Q: The target is a sigma-70 family RNA polymerase sigma factor from Lachnospiraceae.

Target sequence: MGNNKEIQRQQYNRTVTMLKQYRDAQFFIQHTTDEESRQRTEAAVQHITAALEEIQRRRQQAEREEEYTALHMYYMQGYTYEQIEKELNTGKDTPRRWITAAVKELAVMVYGIE

Starting minibinder: MAAIPPEELDEFWEEFARNLFELFFNKASSASEEEVEELFEDPDFRRAIRSIRENLSPDELPEDRQDVYRRLVEELEEREEEEEED

In silico complex, binder last:
């Protein structure tokens, strides 16, 4: 059937693609005049929004909210890893590791949550 | 709102760049040059055009849409060059 490692990698990559388009989908919702397209886009965006809120709750409960802040800075605000390192006063590669882990968790919520 | 099956999510996001471009095509087709310039003042508009450039090839579009696609991307790239002058 397929390699489970390959499926997880594809799901991760698709989640990254969704996150990169998340803000543009919000823009589309606000500007489209096509109600059917708006509703479909709202549903897709809400799926990701709900998962992001759960990621944030998990990080807050673990006293690791800065990991969600890094995710938000990178995907929603367009900061580079270097800028996040400076802003959050982290070590080198730390934001990349935090963000990668959060995206893997998000991918499970989007594709593997039952 | 009910959960969306994964295959429907994938189809949506694969089509999204075309849907986003059609929104801009409709705005640009009915807009004066001044109105298009005003749209590019909005950072969200510029970000959306970048996303279209990354996710949609002009070769996938009819010729009249290709012309609009190129004009939007050229305007974006002119503004990106101005931003890089610091």
């Amino acid at each position: 059937m397929g390699n489970n490692k390959e499926i997880q990698r594809q799901q991760y990559n698709r989640t990254v693609t969704m996150l990169k388009q998340y803000r543009d989908a919000q823009f589309f919702i606000q500007h489209t005049t096509d109600e059917e397209s708006r509703q479909r886009t709202e549903a897709a965006v809400q799926h990701i929004t709900a998962a992001l809120e759960e990621i944030q709750r998990r990080r807050q409960q673990a006293e690791r909210e800065e990991e969600y802040t890094a995710l938000h800075m990178y995907y929603m605000q367009g900061y580079t890893y270097e800028q996040i390192e400076k802003e959050l006063n982290t070590g080198k590669d730390t934001p990349r590791r935090w963000i990668t882990a959060a995206v893997k968790e998000l991918a499970v919520m989007v594709y593997g949550i039952e | 709102m009910a959960a969306i099956p994964p295959e429907e999510l994938d189809e949506f996001w694969e089509e999204f760049a075309r849907n986003l471009f059609e929104l801009f095509f409709n705005k640009a087709s009915s807009a004066s040059e001044e109105e298009v310039e005003e749209l590019f003042e909005d950072p969200d508009f510029r970000r959306a055009i970048r996303s279209i450039r990354e996710n949609l090839s002009p070769d996938e579009l009819p010729e009249d849409r290709q012309d609009v696609y190129r004009r939007l991307v050229e305007e974006l790239e002119e503004r990106e060059e101005e931003e890089e002058e610091d």

A: All structures and outcomes here come from computation, not from experiment.

Q: What does threonine in place of the binder's Asn19 do?

A: Predicted binding is about the same. Either side chain, on the binder's first helix, rests against the target's Phe28, so that contact seems not to require asparagine. The starting design remains the running best.

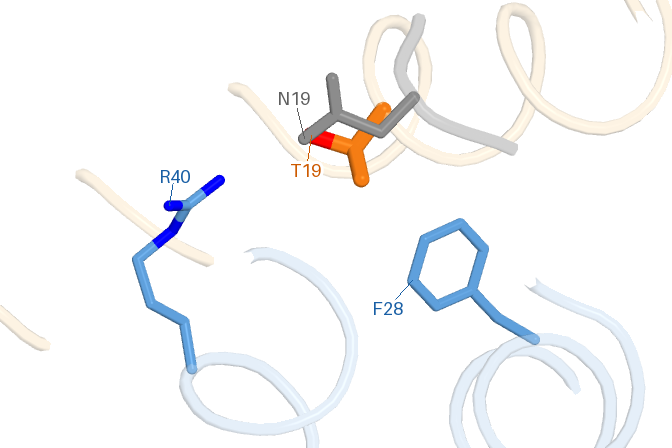
Threonine (orange) in place of Asn19 (gray), with target residues Phe28 and Arg40 in blue. Throughout, dashed lines are the polar contacts of just the one model drawn; the discussion ignores those that don't recur across predictions.

Q: And leucine in place of Asp44, on the binder's third helix?

A: It is disfavored by the calculation and dropped. Aspartate lies against the target's Phe27, whereas leucine only grazes that ring and the target's Arg23. A hydrophobic side chain need not pack well just because an aromatic ring is close, and an acid may better suit the nearby arginine.

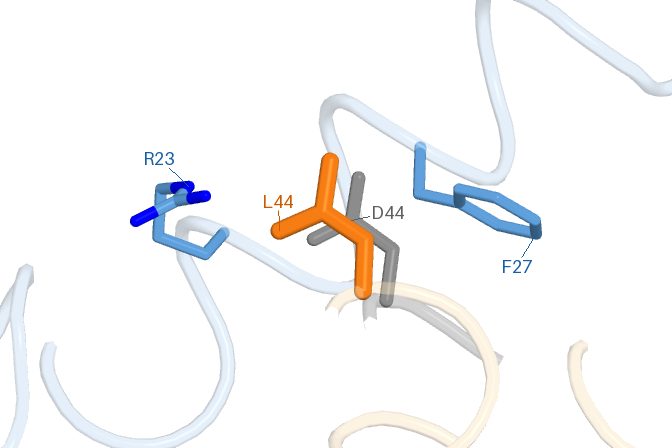
Leucine in place of Asp44, with target Arg23 and Phe27.

Q: What about asparagine in place of Glu15, with histidine in place of Arg47?

A: The model sees little difference, and neither is kept. Binder position 15 has no stable contact either way. On the third helix, His47 trades arginine's salt bridge to target Asp24 for a hydrogen bond. It loses a hydrogen bond to the backbone of target Arg23 but also ends a close approach of two positive charges, which may compensate.

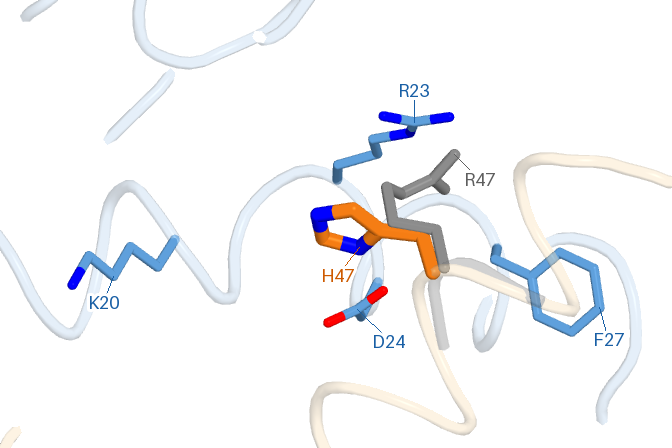
Histidine in place of Arg47, with target Lys20, Arg23, Asp24 and Phe27.

Q: How do glutamate in place of Phe12 and methionine in place of Phe45 fare?

A: They tie with the running best in silico and are set aside. Phe12 packs against the target's Arg40, Thr41 and Ala44. Glutamate stays on that patch, forming a salt bridge to Arg40 and a hydrogen bond to Thr41, so polar contacts may substitute for the ring. Met45 makes fuller contact with target Phe27.

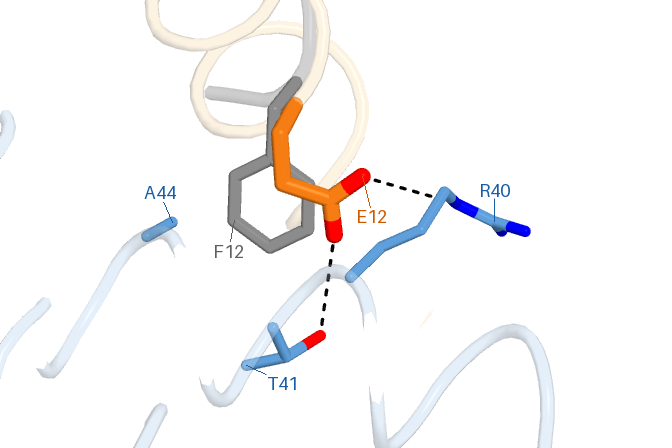
Glutamate in place of Phe12, with target Arg40, Thr41 and Ala44.

Q: What happens with leucine in place of both Trp13 and Phe16, on the first helix?

A: The design is predicted to bind far worse and is discarded. Trp13 spans the target's Met18, Gln21, Ala25, Ala44 and Ile48, while leucine reaches only Gln21. Leu16 keeps target Asp24 and Ala25 but loses Gln21 and Phe28. Leucine probably cannot fill the space the rings occupy, though this trial cannot divide the blame.

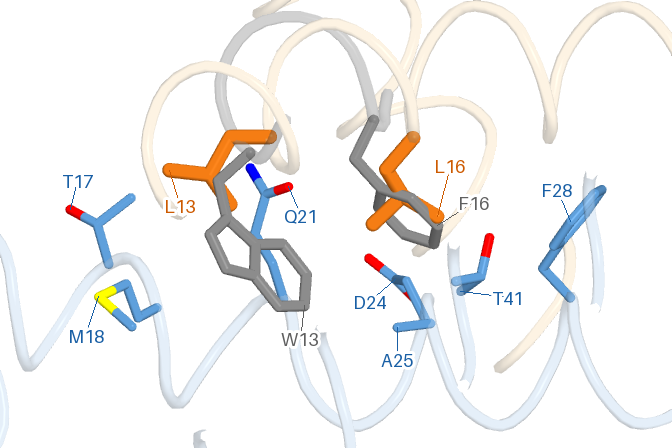
Leucines in place of Trp13 and Phe16, with target residues including Met18, Gln21, Ala25 and Phe28.

Q: And proline in place of Ala3, with glutamine in place of Asn55?

A: The calculation is indifferent, so the running best stands. Binder position 3, in a loop, skims target His47 either way, and position 55 shifts a faint contact from target Gln21 to Thr17. Both appear peripheral.

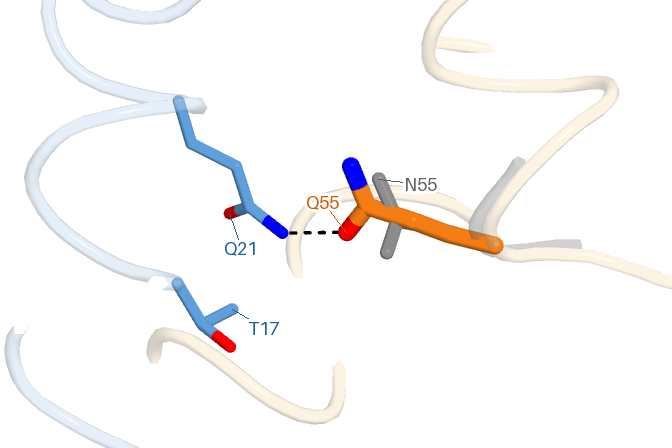
Glutamine in place of Asn55, with target Thr17 and Gln21.

Q: What does valine in place of Phe16 do alone?

A: It is predicted to destabilize the complex greatly and is not kept. Like leucine, valine loses the target's Gln21 and Phe28. The binder's Trp13 also shifts its contacts, and its Asp10 loses a hydrogen bond to target Tyr111. A new salt bridge from binder Glu15 to target Arg40 does not make up the difference, suggesting that the ring's reach matters.

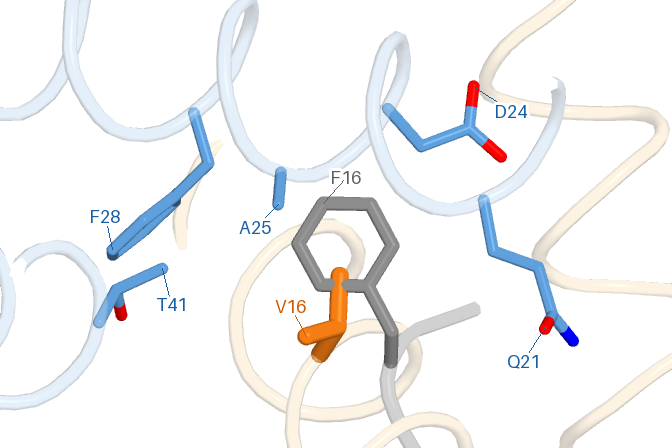
Valine in place of Phe16, with target Gln21, Asp24, Ala25, Phe28 and Thr41.

Q: What about histidine in place of Arg47 by itself?

A: By the model, the design is about as likely to bind, and arginine stays. Histidine again touches target Arg23 and hydrogen bonds to target Asp24, so the salt bridge looks dispensable when another polar contact replaces it.

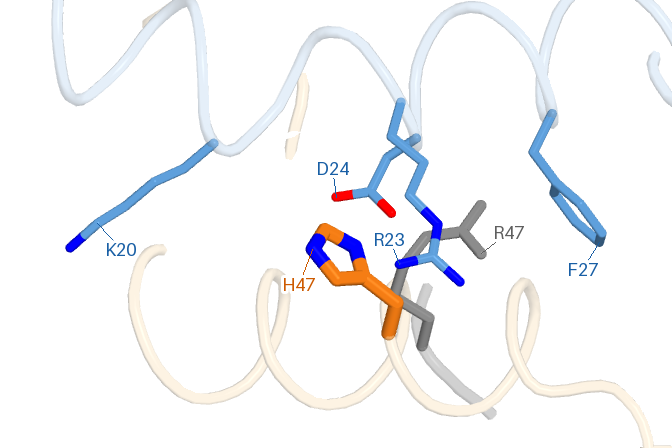
Histidine in place of Arg47, shown with the target's Lys20, Arg23, Asp24 and Phe27.

Q: How does tyrosine in place of both Leu23 and Phe45 fare?

A: Predicted binding hardly moves, and the pair is left behind. Tyr23 keeps the target's Phe28 and His31 and exchanges Thr32 for Phe27. Tyr45 settles against target Phe27 and His31. Extra contact with this aromatic patch brings no evident benefit here.

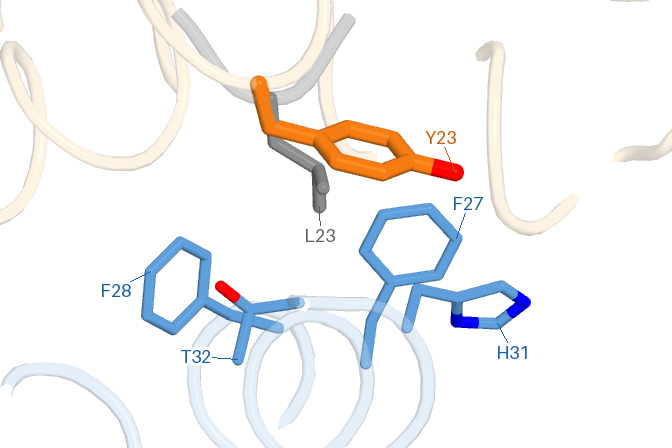
Tyrosine in place of Leu23, with target Phe27, Phe28, His31 and Thr32.

Q: And valine in place of Trp13, with aspartate in place of Arg47?

A: The pair underperforms badly in silico and is rejected. The model cannot place the binder reliably, so there are no new contacts to interpret. Losing tryptophan's broad surface and putting an acid near target Asp24 are both plausible causes.

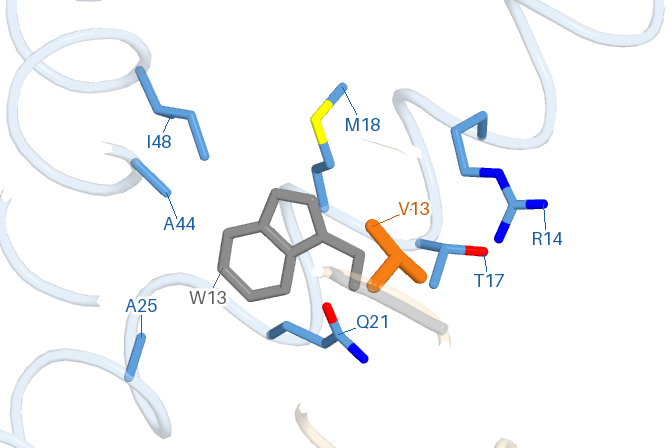
Valine in place of Trp13, with target residues including Met18, Gln21, Ala25, Ala44 and Ile48.

Q: What if valine in place of Trp13 comes with serine in place of Arg47?

A: That too is strongly disfavored by the calculation and dropped. Val13 touches the target's Arg14 and Thr17 instead of the patch tryptophan covers. Ser47 hydrogen bonds to target Asp24, while binder Ser51 stops doing so. Since position 47 tolerates histidine, the missing tryptophan is the likelier cause, though it is not isolated.

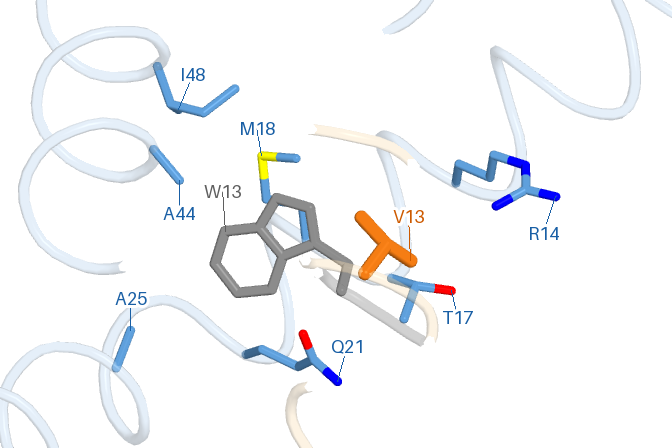
Valine in place of Trp13, with target residues including Arg14, Thr17, Met18 and Gln21.

Q: What comes of leucine in place of Pro6 and valine in place of Phe12?

A: This design is predicted to bind better and becomes the running best. Leu6 meets target Tyr111 as proline does, and Val12 keeps target Arg40 and Ala44 while losing Thr41. The binder's Glu8 and Glu15 gain salt bridges to Arg40, and its Trp13 trades target Ile48 for Val45. A smaller residue at 12 may give the acids access to the arginine, but either replacement could be responsible.

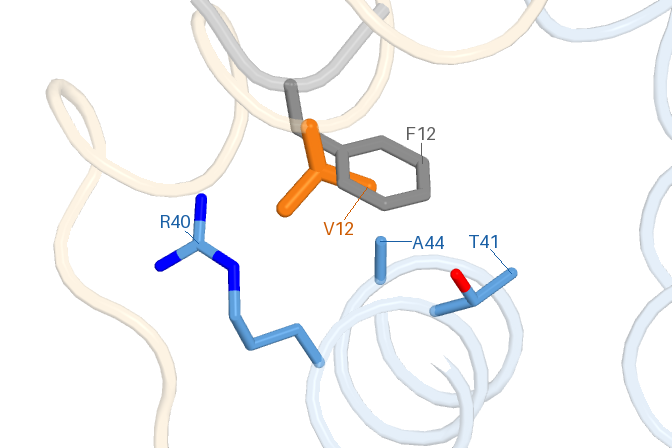
Valine in place of Phe12, with target Arg40, Thr41 and Ala44.

Q: And proline in place of Ala17, with tyrosine in place of Phe45?

A: The pair outperforms the running best in silico, and both are carried forward. Tyr45 packs against target Phe27, which phenylalanine only brushes, and binder Leu20 joins it there. Pro17, like alanine, scarcely reaches target Gln21. Proline usually strains a helix and might adjust this one's shape. The credit is uncertain, especially as Tyr45 brings no gain in its earlier pairing.

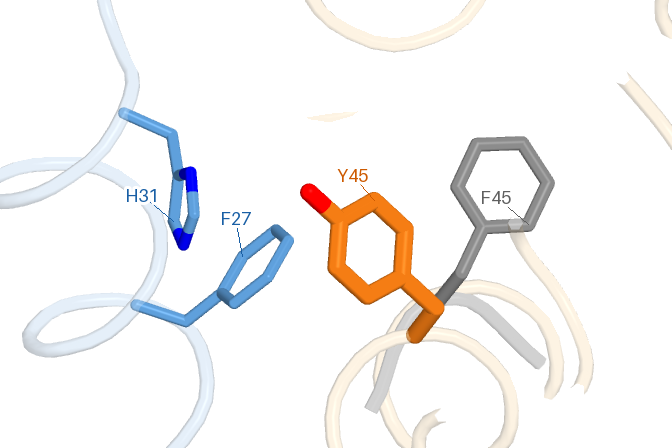
Tyrosine in place of Phe45, with target Phe27 and His31.

Q: What about tyrosine in place of Glu8 and threonine in place of Tyr45?

A: They come out about level in the calculation and are not adopted. Position 8 loses its salt bridge to target Arg40, and binder positions 20, 45 and 48 all lose target Phe27. The contacts do not explain the tie, but it suggests these interactions are not essential.

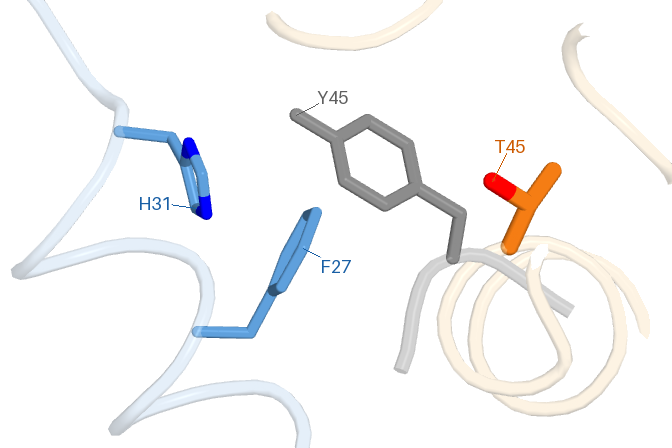
Threonine in place of Tyr45, with target Phe27 and His31.

Q: What does leucine in place of the binder's Phe24 do?

A: By the model, it makes the design more likely to bind, giving a new running best. Leucine, on the first helix, only grazes target Phe27, where phenylalanine packs. Binder Lys27 gains contact with that ring as Leu20 and Tyr45 lose it, and Leu20 also leaves target Phe28. Less bulk may relieve crowding, though the contacts alone do not explain the gain.

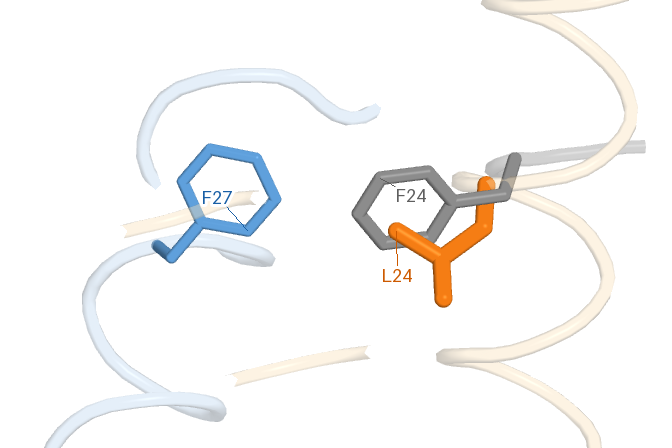
Leucine in place of Phe24, with target Phe27.

Q: And glutamate in place of Asp10, with phenylalanine in place of Trp13?

A: Predicted binding is essentially unchanged, so the running best stays. Glu10 preserves the salt bridge to target Arg14 and the hydrogen bond to target Tyr111. Phe13 keeps the target's Met18, Gln21 and Ala44, losing Ala25 and Val45 but adding Ile48 and a backbone hydrogen bond with Gln21. Another aromatic ring apparently does much of tryptophan's job.

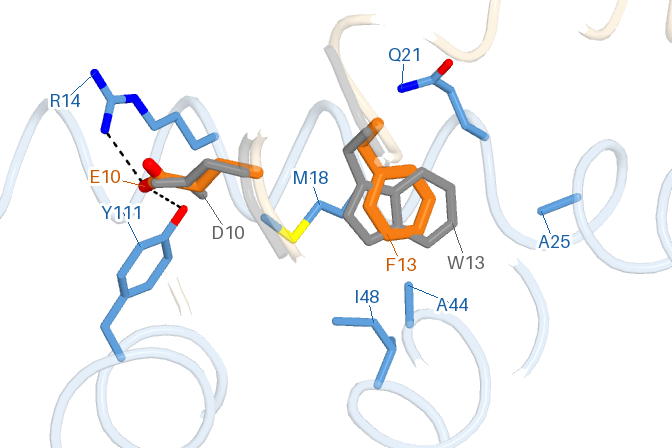
Phenylalanine in place of Trp13 and glutamate in place of Asp10, with target residues including Arg14, Met18, Gln21 and Tyr111.

Q: Which design is best overall?

A: The one carrying Leu6, Val12, Pro17, Leu24 and Tyr45. It is predicted to bind far better than the start, with a confidently modelled interface.

Its sequence: MAAIPLEELDEVWEEFPRNLFELLFNKASSASEEEVEELFEDPDYRRAIRSIRENLSPDELPEDRQDVYRRLVEELEEREEEEEED

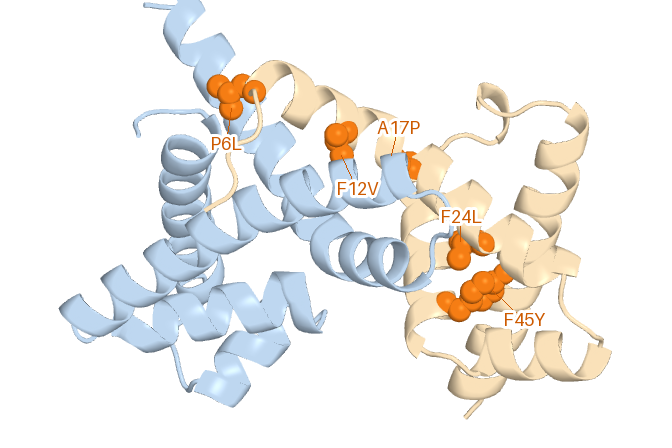
The final complex, with the target pale blue, the binder pale orange and side chains that differ from the start as orange spheres.

Q: What does this target want from a binder?

A: The predictions favor aromatic side chains at binder positions 13 and 16, covering the target's Met18, Gln21, Ala25, Phe28 and Ala44. Tryptophan or phenylalanine serves at 13, and phenylalanine at 16. Every design with leucine or valine at either position is predicted to bind far worse.

Around that core, the favored designs keep an acid at 10 for the target's Arg14 and Tyr111, and hydrogen bond donors at 47 and 51 for its Asp24. Position 12 needs no ring. Leu6 with Val12, and Pro17 with Tyr45, are supported only as pairs.

Near the target's Phe27, the calculation prefers leucine to phenylalanine at binder position 24, and aspartate to leucine at 44. It argues against shrinking the aromatic core to aliphatic residues, and against assuming that more hydrophobic contact around Phe27 will help.